An arginine on a helix of the target, a NadR/Ttd14 AAA domain-containing protein from Chloroflexota, met two acidic side chains and a lysine of the starting antibody Fv. The structures and binding effects described here may be plausible, but all were computed, not measured.

Target sequence: MRPRKPVKQAQQEKCPLIAVVGPCAAGKSLLVQALRARGYNAREVAQEHSYVPTMWQRVTHPDLLIYLDVSWQVACRRRPTDAGANWWAELSRRLRHARRHAHLYIHTDGLTPQEVLDRTLDFLKETIP

Starting Fv: VH: EVQLVQSGAEVKKPGESLKISCKGSGYTFTLYEIGWVRQMPGKGLEWMGDIDPGHSLTYYSEKFKVQVTISADKSISTAYLQWSSLKASDTAMYYCAREFVGADKSFEYWGQGTLVTVSS VL: DIVMTQTPLSLSVTPGQPASISCRSSQSELAKYWAPFAHWYLQKPGQSPQLLIYETSKRLEGVPDRFSGSGSGTDFTLKISRVEAEDVGVYYCMQQLRVTSTFGQGTKVEIK

Structure prediction before any mutation:
């Protein structure tokens, strides 16, 4: 007679949902791609395009929120645009709620995509044992 | 020009209710948060909470979240701070302030203050 | 709850001399994964507070360049390169950490 395995619990198999938000040109897509390649359940959320400040939460119900920030000057260099400072203030307003609730905040101005990834992986290793 | 005009000084007794106001003008009220700051006599500044009147989102300091209610009426561009039952320890100056567009929870424009005196 | 500790609590300065005010937060672990900001305010006698420095080091337009801010994590500093009579008052740091803001207890600056 073979006992049933105890409820093990695929708990180490739990895939926390990780939402990544931030202004355009902050590197969200690169980070999400790198995390997914490593088996994380990561998603980009276009919070900067929503007038609903809690959209990131309503759409994904994430276990973890990562905020990637970038200055206006750097964002313009990465993705040239004719949008002015008033547009940047509007983006900041749309993102404010997510920024306040982020579990990880990274200001990317002086960081390479690899450095952003390394900081994120350090955080995830400490947060998801 | 951006202005925040607060309601006048109040003299109250313990146990009474009170609602003080902060009317914003010179800007689109629903696009900016209003914060409330307490200053007890001879003491420093204490952040009480903020409201986003455009989305009806309110954030409270843990110290104050059961003591006061922060609200807004966007039809008249007015934020409120209210007590259901005042205590003598609520005697203080109360400021409202509007957020600075360039930074979260920094306050560029301040009201003149409302002095609340609670005594028997 | 975060505690913001300002030092000194009182500062008496000869006109034209520099002044430095420190602000320290009790929240060191949060800085590892969230870059907190400090804002600096001046409350002149009998007036409402006024913003001087936002997001640690950025001067509000119209604030004289003798005011500068610096710091990161739990340690923040406001410097006045040459104190003038109009700079008298109480200086407050305020740290914003996620949804919470906390003021320091204030530093009274006086002219000798």
């Amino acid at each position: 007679m073979r006992p049933r395995k105890p409820v093990k619990q695929a708990q180490q198999e739990k895939c926390p949902l990780i939402a990544v938000v931030g202004p355009c040109a902050a590197g969200k897509s690169l980070l999400v791609q790198a995390l997914r390649a490593r088996g994380y359940n990561a998603r980009e959320v276009a919070q900067e395009h929503s007038y609903v400040p809690t959209m990131w939460q309503r759409v994904t119900h994430p276990d973890l929120l990562i905020y990637l920030d970038v200055s206006w000057q750097v964002a313009c260099r990465r993705r040239p645009t004719d949008a002015g400072a008033n547009w940047w203030a509007e983006l900041s307003r749309r993102l404010r709620h997510a920024r306040r609730h982020a579990h990880l905040y990274i200001h990317t101005d002086g960081l390479t995509p690899q450095e952003v990834l390394d900081r994120t992986l350090d955080f995830l290793k400490e947060t998801i044992p | 020009e951006v202005q925040l005009v607060q309601s006048g000084a109040e003299v109250k007794k313990p146990g009474e209710s009170l609602k003080i106001s902060c009317k914003g003008s010179g800007y689109t009220f629903t696009l900016y948060e209003i914060g409330w700051v307490r200053q007890m006599p001879g003491k420093g500044l204490e952040w009480m909470g903020d409201i986003d009147p455009g989305h009806s989102l309110t954030y409270y300091s843990e110290k104050f979240k059961v003591q006061v209610t922060i609200s807004a009426d966007k039809s008249i561009s007015t934020a409120y701070l209210q007590w259901s039952s005042l205590k003598a320890s609520d005697t203080a100056m109360y400021y409202c302030a509007r957020e600075f567009v360039g930074a979260d929870k920094s306050f560029e424009y301040w009201g003149q203050g409302t002095l609340v005196t609670v005594s028997s | 709850d975060i505690v913001m500790t300002q030092t000194p609590l009182s500062l008496s300065v000869t006109p034209g001399q520099p002044a430095s005010i420190s602000c320290r937060s009790s929240q060191s672990e949060l800085a590892k994964y969230w870059a907190p900001f400090a804002h600096w305010y001046l409350q002149k006698p009998g007036q409402s507070p006024q913003l001087l420095i936002y997001e640690t080091s950025k001067r509000l337009e119209g604030v004289p360049d003798r005011f500068s801010g610096s710091g990161s994590g739990t340690d923040f500093t406001l410097k006045i390169s040459r104190v003038e009579a109009e700079d008298v008052g109480v200086y407050y740091c305020m740290q914003q950490l996620r949804v919470t803001s906390t003021f320091g207890q204030g530093t009274k600056v006086e002219i000798k």

That arginine was Arg100. Binder residues carry HC (heavy chain) or LC (light chain), unprefixed residues belong to the target, and numbering is sequential along each chain. Each mutant was compared with the parent sequence, the best design up to that point.

## Mutant 1

The HC K105L/LC R98S mutant's predicted binding fell far below that of the parent sequence. HC Lys105 had lain against the like-charged Arg100, while LC Arg98 had hydrogen-bonded to the Ala102 backbone. The mutant could not be placed reliably, but losing that bond may have outweighed any relief of repulsion.

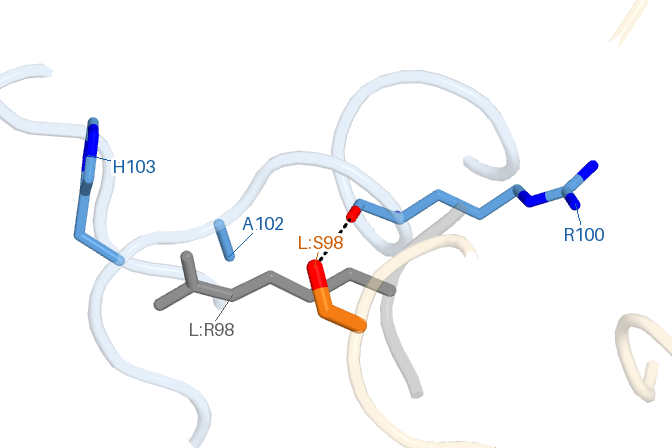
LC R98S near Arg100, Ala102 and His103, with the old side chain gray, the new one orange and target residues blue. Each close-up shows one of several predicted models, with close polar atoms joined by dashes; the discussion ignores those that don't recur across predictions.

## Mutant 2

The binder bearing HC L57W/LC Y33V greatly underperformed the parent sequence in prediction. LC Tyr33 had rested against Leu104, Phe123 and Glu126, and HC Leu57 had grazed Pro53 and His97. With no dependable structure, lost packing and crowding by tryptophan both remained possible causes.

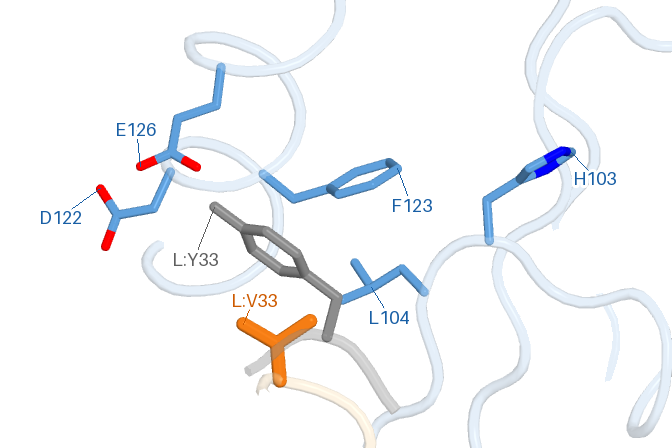
LC Y33V, overlaid on the parent's pose, near His103, Leu104, Asp122, Phe123 and Glu126.

## Mutant 3

In this model, HC E33A/L57I appeared to leave the binder better at binding the target. HC Ala33 gave up a salt bridge to Arg100, but branched HC Ile57 settled against Pro53, and HC Leu31 and HC Tyr32 gained contact with Ala89. This packing may have repaid the lost bridge and several contacts lost elsewhere. Both mutations were carried forward.

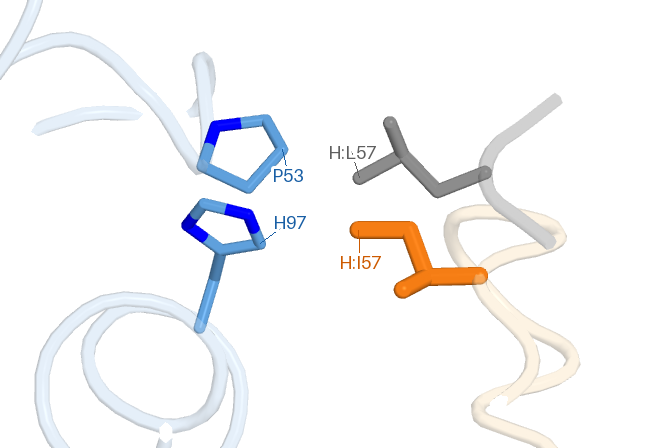
HC L57I beside Pro53 and His97.

## Mutant 4

With HC L31W/LC F37W included, the binder was expected to trail the parent sequence badly. HC Leu31 had fitted against Ala89, Glu90 and Arg93, and LC Phe37 against His107. No credible binding mode emerged, perhaps because one or both sites lacked room for tryptophan.

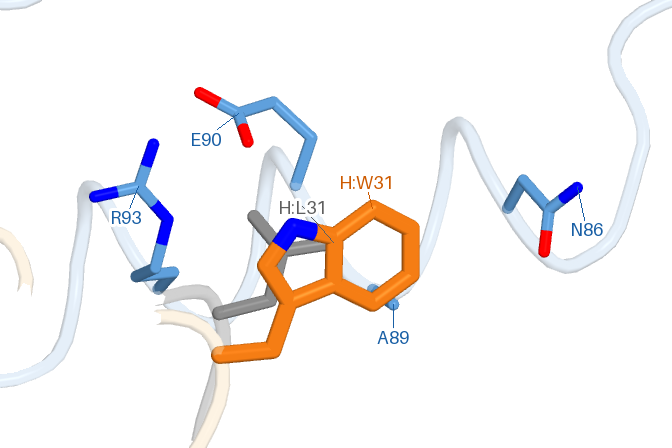
HC L31W near Asn86, Ala89, Glu90 and Arg93.

## Mutant 5

Predicted affinity for the HC D50E/Y59D mutant dropped sharply. In CDR-H2, HC Asp50 had formed a salt bridge with Arg100, while HC Tyr59 had covered Arg100 and His101. The new geometry was uncertain, but lengthening the acid and removing the ring could have disrupted this arrangement.

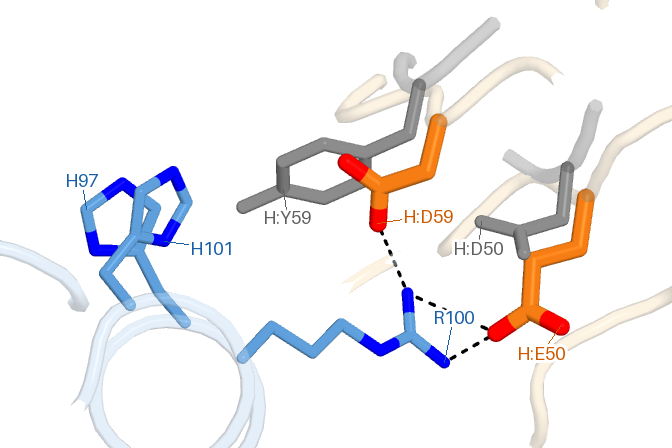
HC D50E/Y59D with His97, Arg100 and His101.

## Mutant 6

The HC D104Y/LC R98W mutant's computed binding was far poorer than the parent's. HC Asp104 had paired with Arg100, and LC Arg98 had bonded to the backbone of His101 and Ala102. No trustworthy complex resulted, though a second steep loss on replacing LC Arg98 suggested that its hydrogen bonds mattered.

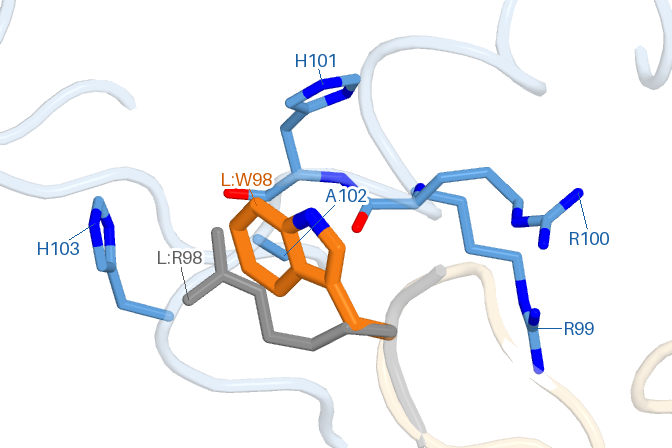
LC R98W, overlaid on the parent's pose, beside Arg99 through His103.

## Mutant 7

The binder bearing HC L31V/A33V underperformed the parent sequence in the model. HC Val31 kept contact with Arg93 but no longer reached Ala89 or Glu90, and its backbone bond shifted from Arg96 to Arg93. HC Val33 leaned on Arg96, apparently without making up the difference.

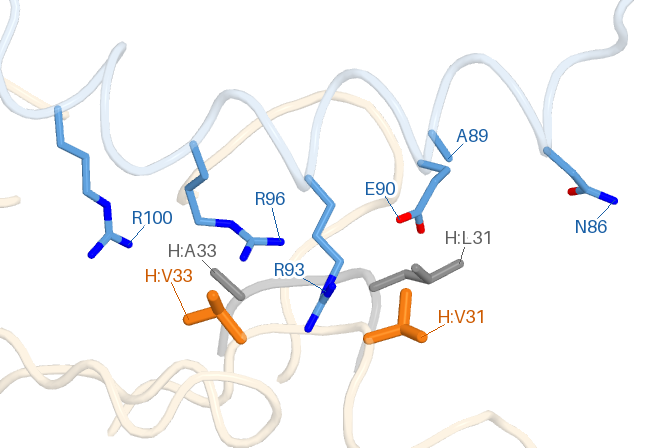
HC L31V/A33V near Ala89, Glu90, Arg93 and Arg96.

## Mutant 8

In this model, HC L31Y/LC K32F appeared to weaken binding. HC Tyr31 retained only Arg93, and LC Phe32 traded a salt bridge with Glu126 for contact with Phe123. Neighbouring LC Tyr33 lost its hydrogen bonds to Tyr105 and Glu126, so the added rings may have cost more in polar contacts than they returned.

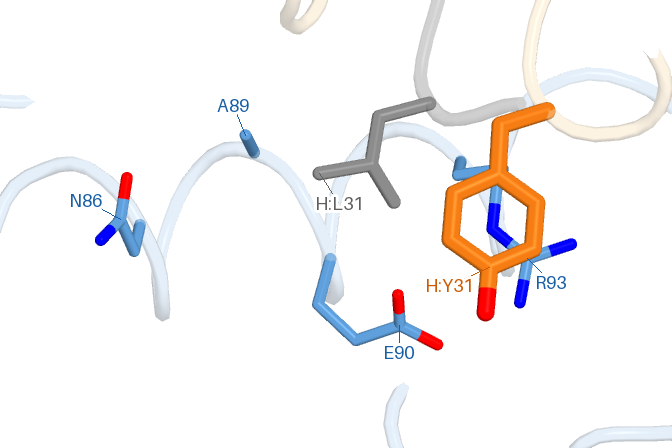
HC L31Y near Asn86, Ala89, Glu90 and Arg93.

## Mutant 9

With HC H55Q/LC Y33A included, the binder was predicted to track the parent sequence closely, and the parent was retained. HC Gln55 still met Pro53 and Arg93. LC Ala33 lost Glu126 but kept Leu104, Phe123 and the backbone bond to Tyr105. The ring thus seemed dispensable, pointing to valine's branching or HC Trp57 as the trouble in mutant 2.

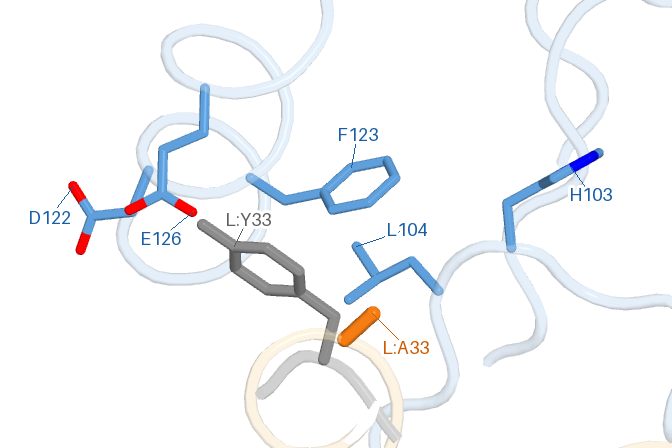
LC Y33A near His103, Leu104, Asp122, Phe123 and Glu126.

## Mutant 10

Predicted affinity for the HC A103Y/LC E55H mutant fell steeply. HC Ala103 had only brushed Ser92 and Arg99, as LC Glu55 had His107, and the mutant found no convincing placement. Such faint contacts did not explain the loss, although tyrosine might have been too bulky.

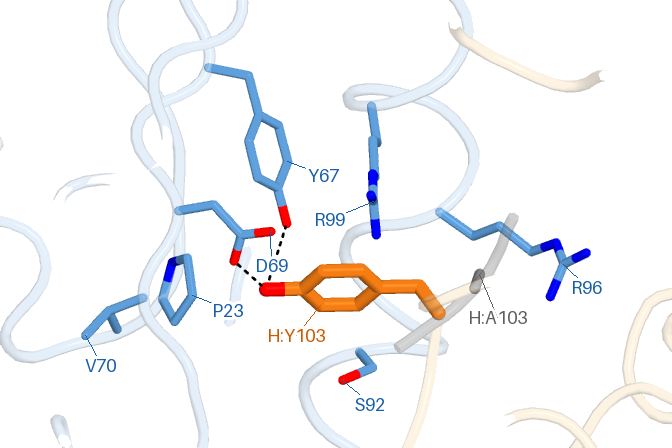
HC A103Y amid residues including Asp69, Ser92, Arg96 and Arg99.

## Mutant 11

The HC L31N/LC Q96L mutant's modelled binding paralleled that of the parent sequence, which stayed in place. HC Asn31 contacted only Arg93, and LC Leu96 lost marginal contacts with Arg99 and Arg100. New hydrogen bonds from HC Tyr59 to His97 and His101 may have compensated.

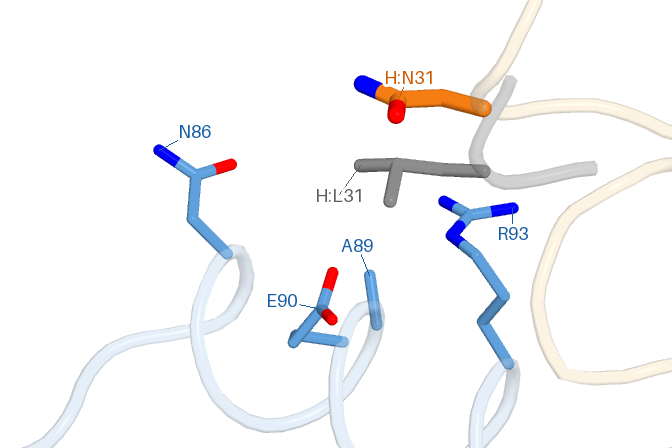
HC L31N near Asn86, Ala89, Glu90 and Arg93.

## Mutant 12

The binder bearing HC F100L/LC A35D outperformed the parent sequence in prediction. Where LC Ala35 had skimmed Tyr105, LC Asp35 lay along Tyr105, Ile106 and His107, hydrogen-bonded to that strand's backbone and formed a salt bridge with Arg119. HC position 100 made no lasting target contact before or after, so the aspartate was the likelier contributor, though it was never tested alone. Both mutations were carried forward.

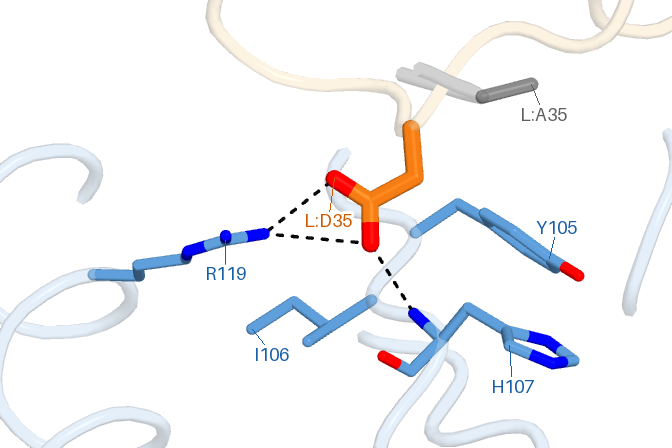
LC A35D with Tyr105, Ile106, His107 and Arg119.

## Mutant 13

In this model, HC D104E/LC E55K appeared to leave the binder worse at binding the target. The longer HC Glu104 bridged to Arg96 and Arg99 as well as Arg100, gains that did not account for the decline. LC Glu55 had sat near Arg99, whereas LC Lys55 lightly touched Asp69 and His107. Reversing a charge near the arginines may have been costly.

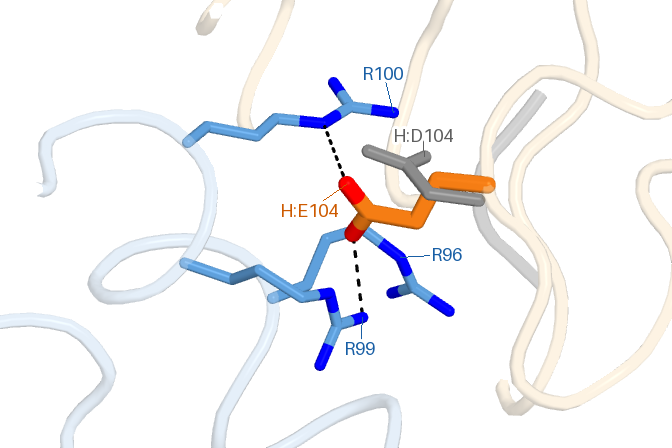
HC D104E with Arg96, Arg99 and Arg100.

## Mutant 14

With HC L31S/LC V99P included, the binder was expected to match the parent sequence, and neither mutation was kept. HC Ser31 retained just a glancing contact with Arg93, and LC Pro99 let go of Arg100. New contacts, including a salt bridge from HC Glu99 to Arg100, possibly offset these losses.

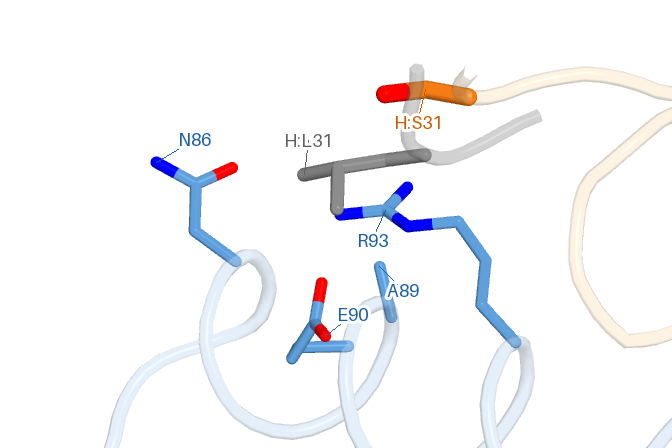
HC L31S near Asn86, Ala89, Glu90 and Arg93.

## Mutant 15

Predicted affinity for the HC Y32F/Y59E mutant stayed about the same, leaving the parent sequence unchanged. HC Phe32 met Ala89 without needing a hydroxyl, while HC Glu59 largely withdrew from Arg100 and His101. Tolerance of this acid hinted that mutant 5 had suffered from HC D50E or from the shorter aspartate at HC position 59.

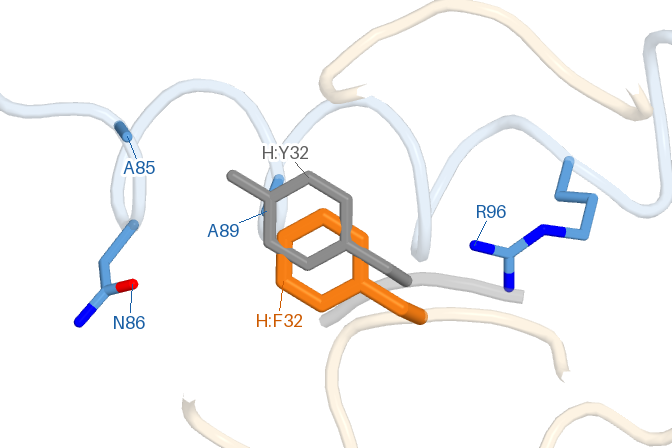
HC Y32F near Ala85, Asn86, Ala89 and Arg96.

## Mutant 16

The HC T30E/LC Y33W mutant's computed binding was on a par with the parent's, and it was not adopted. HC Glu30 remained at the fringe of Arg93. LC Trp33 preserved tyrosine's contacts and added Asp122, but LC Asp35 slipped off Ile106, so gains and losses may have cancelled.

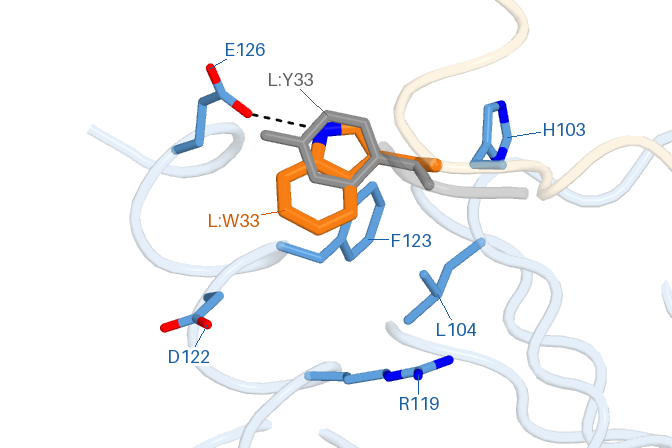
LC Y33W near Leu104, Arg119, Asp122, Phe123 and Glu126.

## Mutant 17

The binder bearing HC D104F/K105G was predicted to outperform the parent sequence. In CDR-H3, HC Phe104 exchanged the Arg100 salt bridge for packing against Arg99, whose side chain can pair well with an aromatic ring. HC Gly105 removed a positive charge near Arg100, plausibly making the acid less necessary. LC Arg98 also gained a backbone hydrogen bond to Arg100. Both mutations were kept, with their separate contributions unresolved.

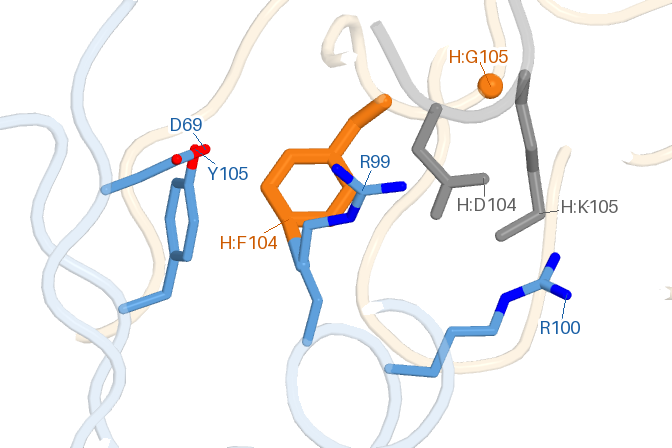
HC D104F/K105G with Asp69, Arg99, Arg100 and Tyr105.

## What the predictions favored

Mutant 17 was the best design overall, combining HC E33A/L57I/F100L/D104F/K105G with LC A35D. Its predicted binding was far better than that of the starting Fv, and its interface was modelled with moderate confidence.

Final Fv: VH: EVQLVQSGAEVKKPGESLKISCKGSGYTFTLYAIGWVRQMPGKGLEWMGDIDPGHSITYYSEKFKVQVTISADKSISTAYLQWSSLKASDTAMYYCARELVGAFGSFEYWGQGTLVTVSS VL: DIVMTQTPLSLSVTPGQPASISCRSSQSELAKYWDPFAHWYLQKPGQSPQLLIYETSKRLEGVPDRFSGSGSGTDFTLKISRVEAEDVGVYYCMQQLRVTSTFGQGTKVEIK

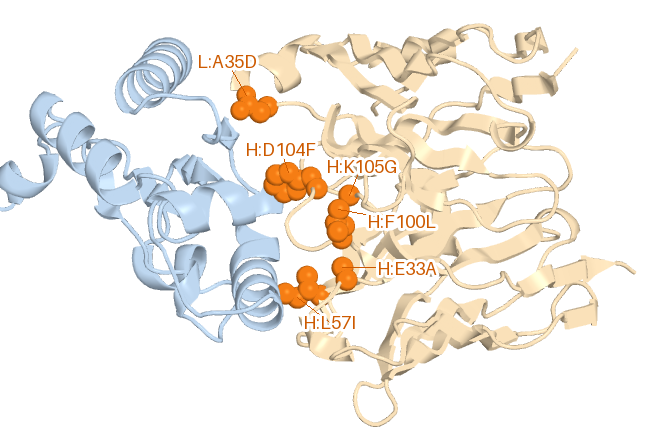
The final complex, with the target pale blue, the binder pale orange and side chains that differ from the start as orange spheres.

Around the target's helical arginines, the predictions favored a mix of acids and packing groups. HC Asp50 paired with Arg100, HC Asp52 and HC Glu99 with Arg96, and aromatic HC Phe104 with Arg99. The best design also had small residues at HC positions 33 and 105, and hydrophobic HC Ile57 against Pro53.

Along the target's strand and the loop before it, the predictions favored hydrogen bonds to the backbone. LC Arg98 reached His101 and Ala102, while the short acid LC Asp35 joined the strand and paired with Arg119. LC position 33 held its backbone bond to Tyr105 as alanine, tyrosine or tryptophan, and HC position 31 tolerated leucine, asparagine or serine.

Because mutations came in pairs, the warnings remained inferences. The predictions argued against replacing LC Arg98, lengthening HC Asp50, removing the charges of LC Lys32 or LC Glu55, and placing large aromatic side chains at HC positions 31, 57 or 103.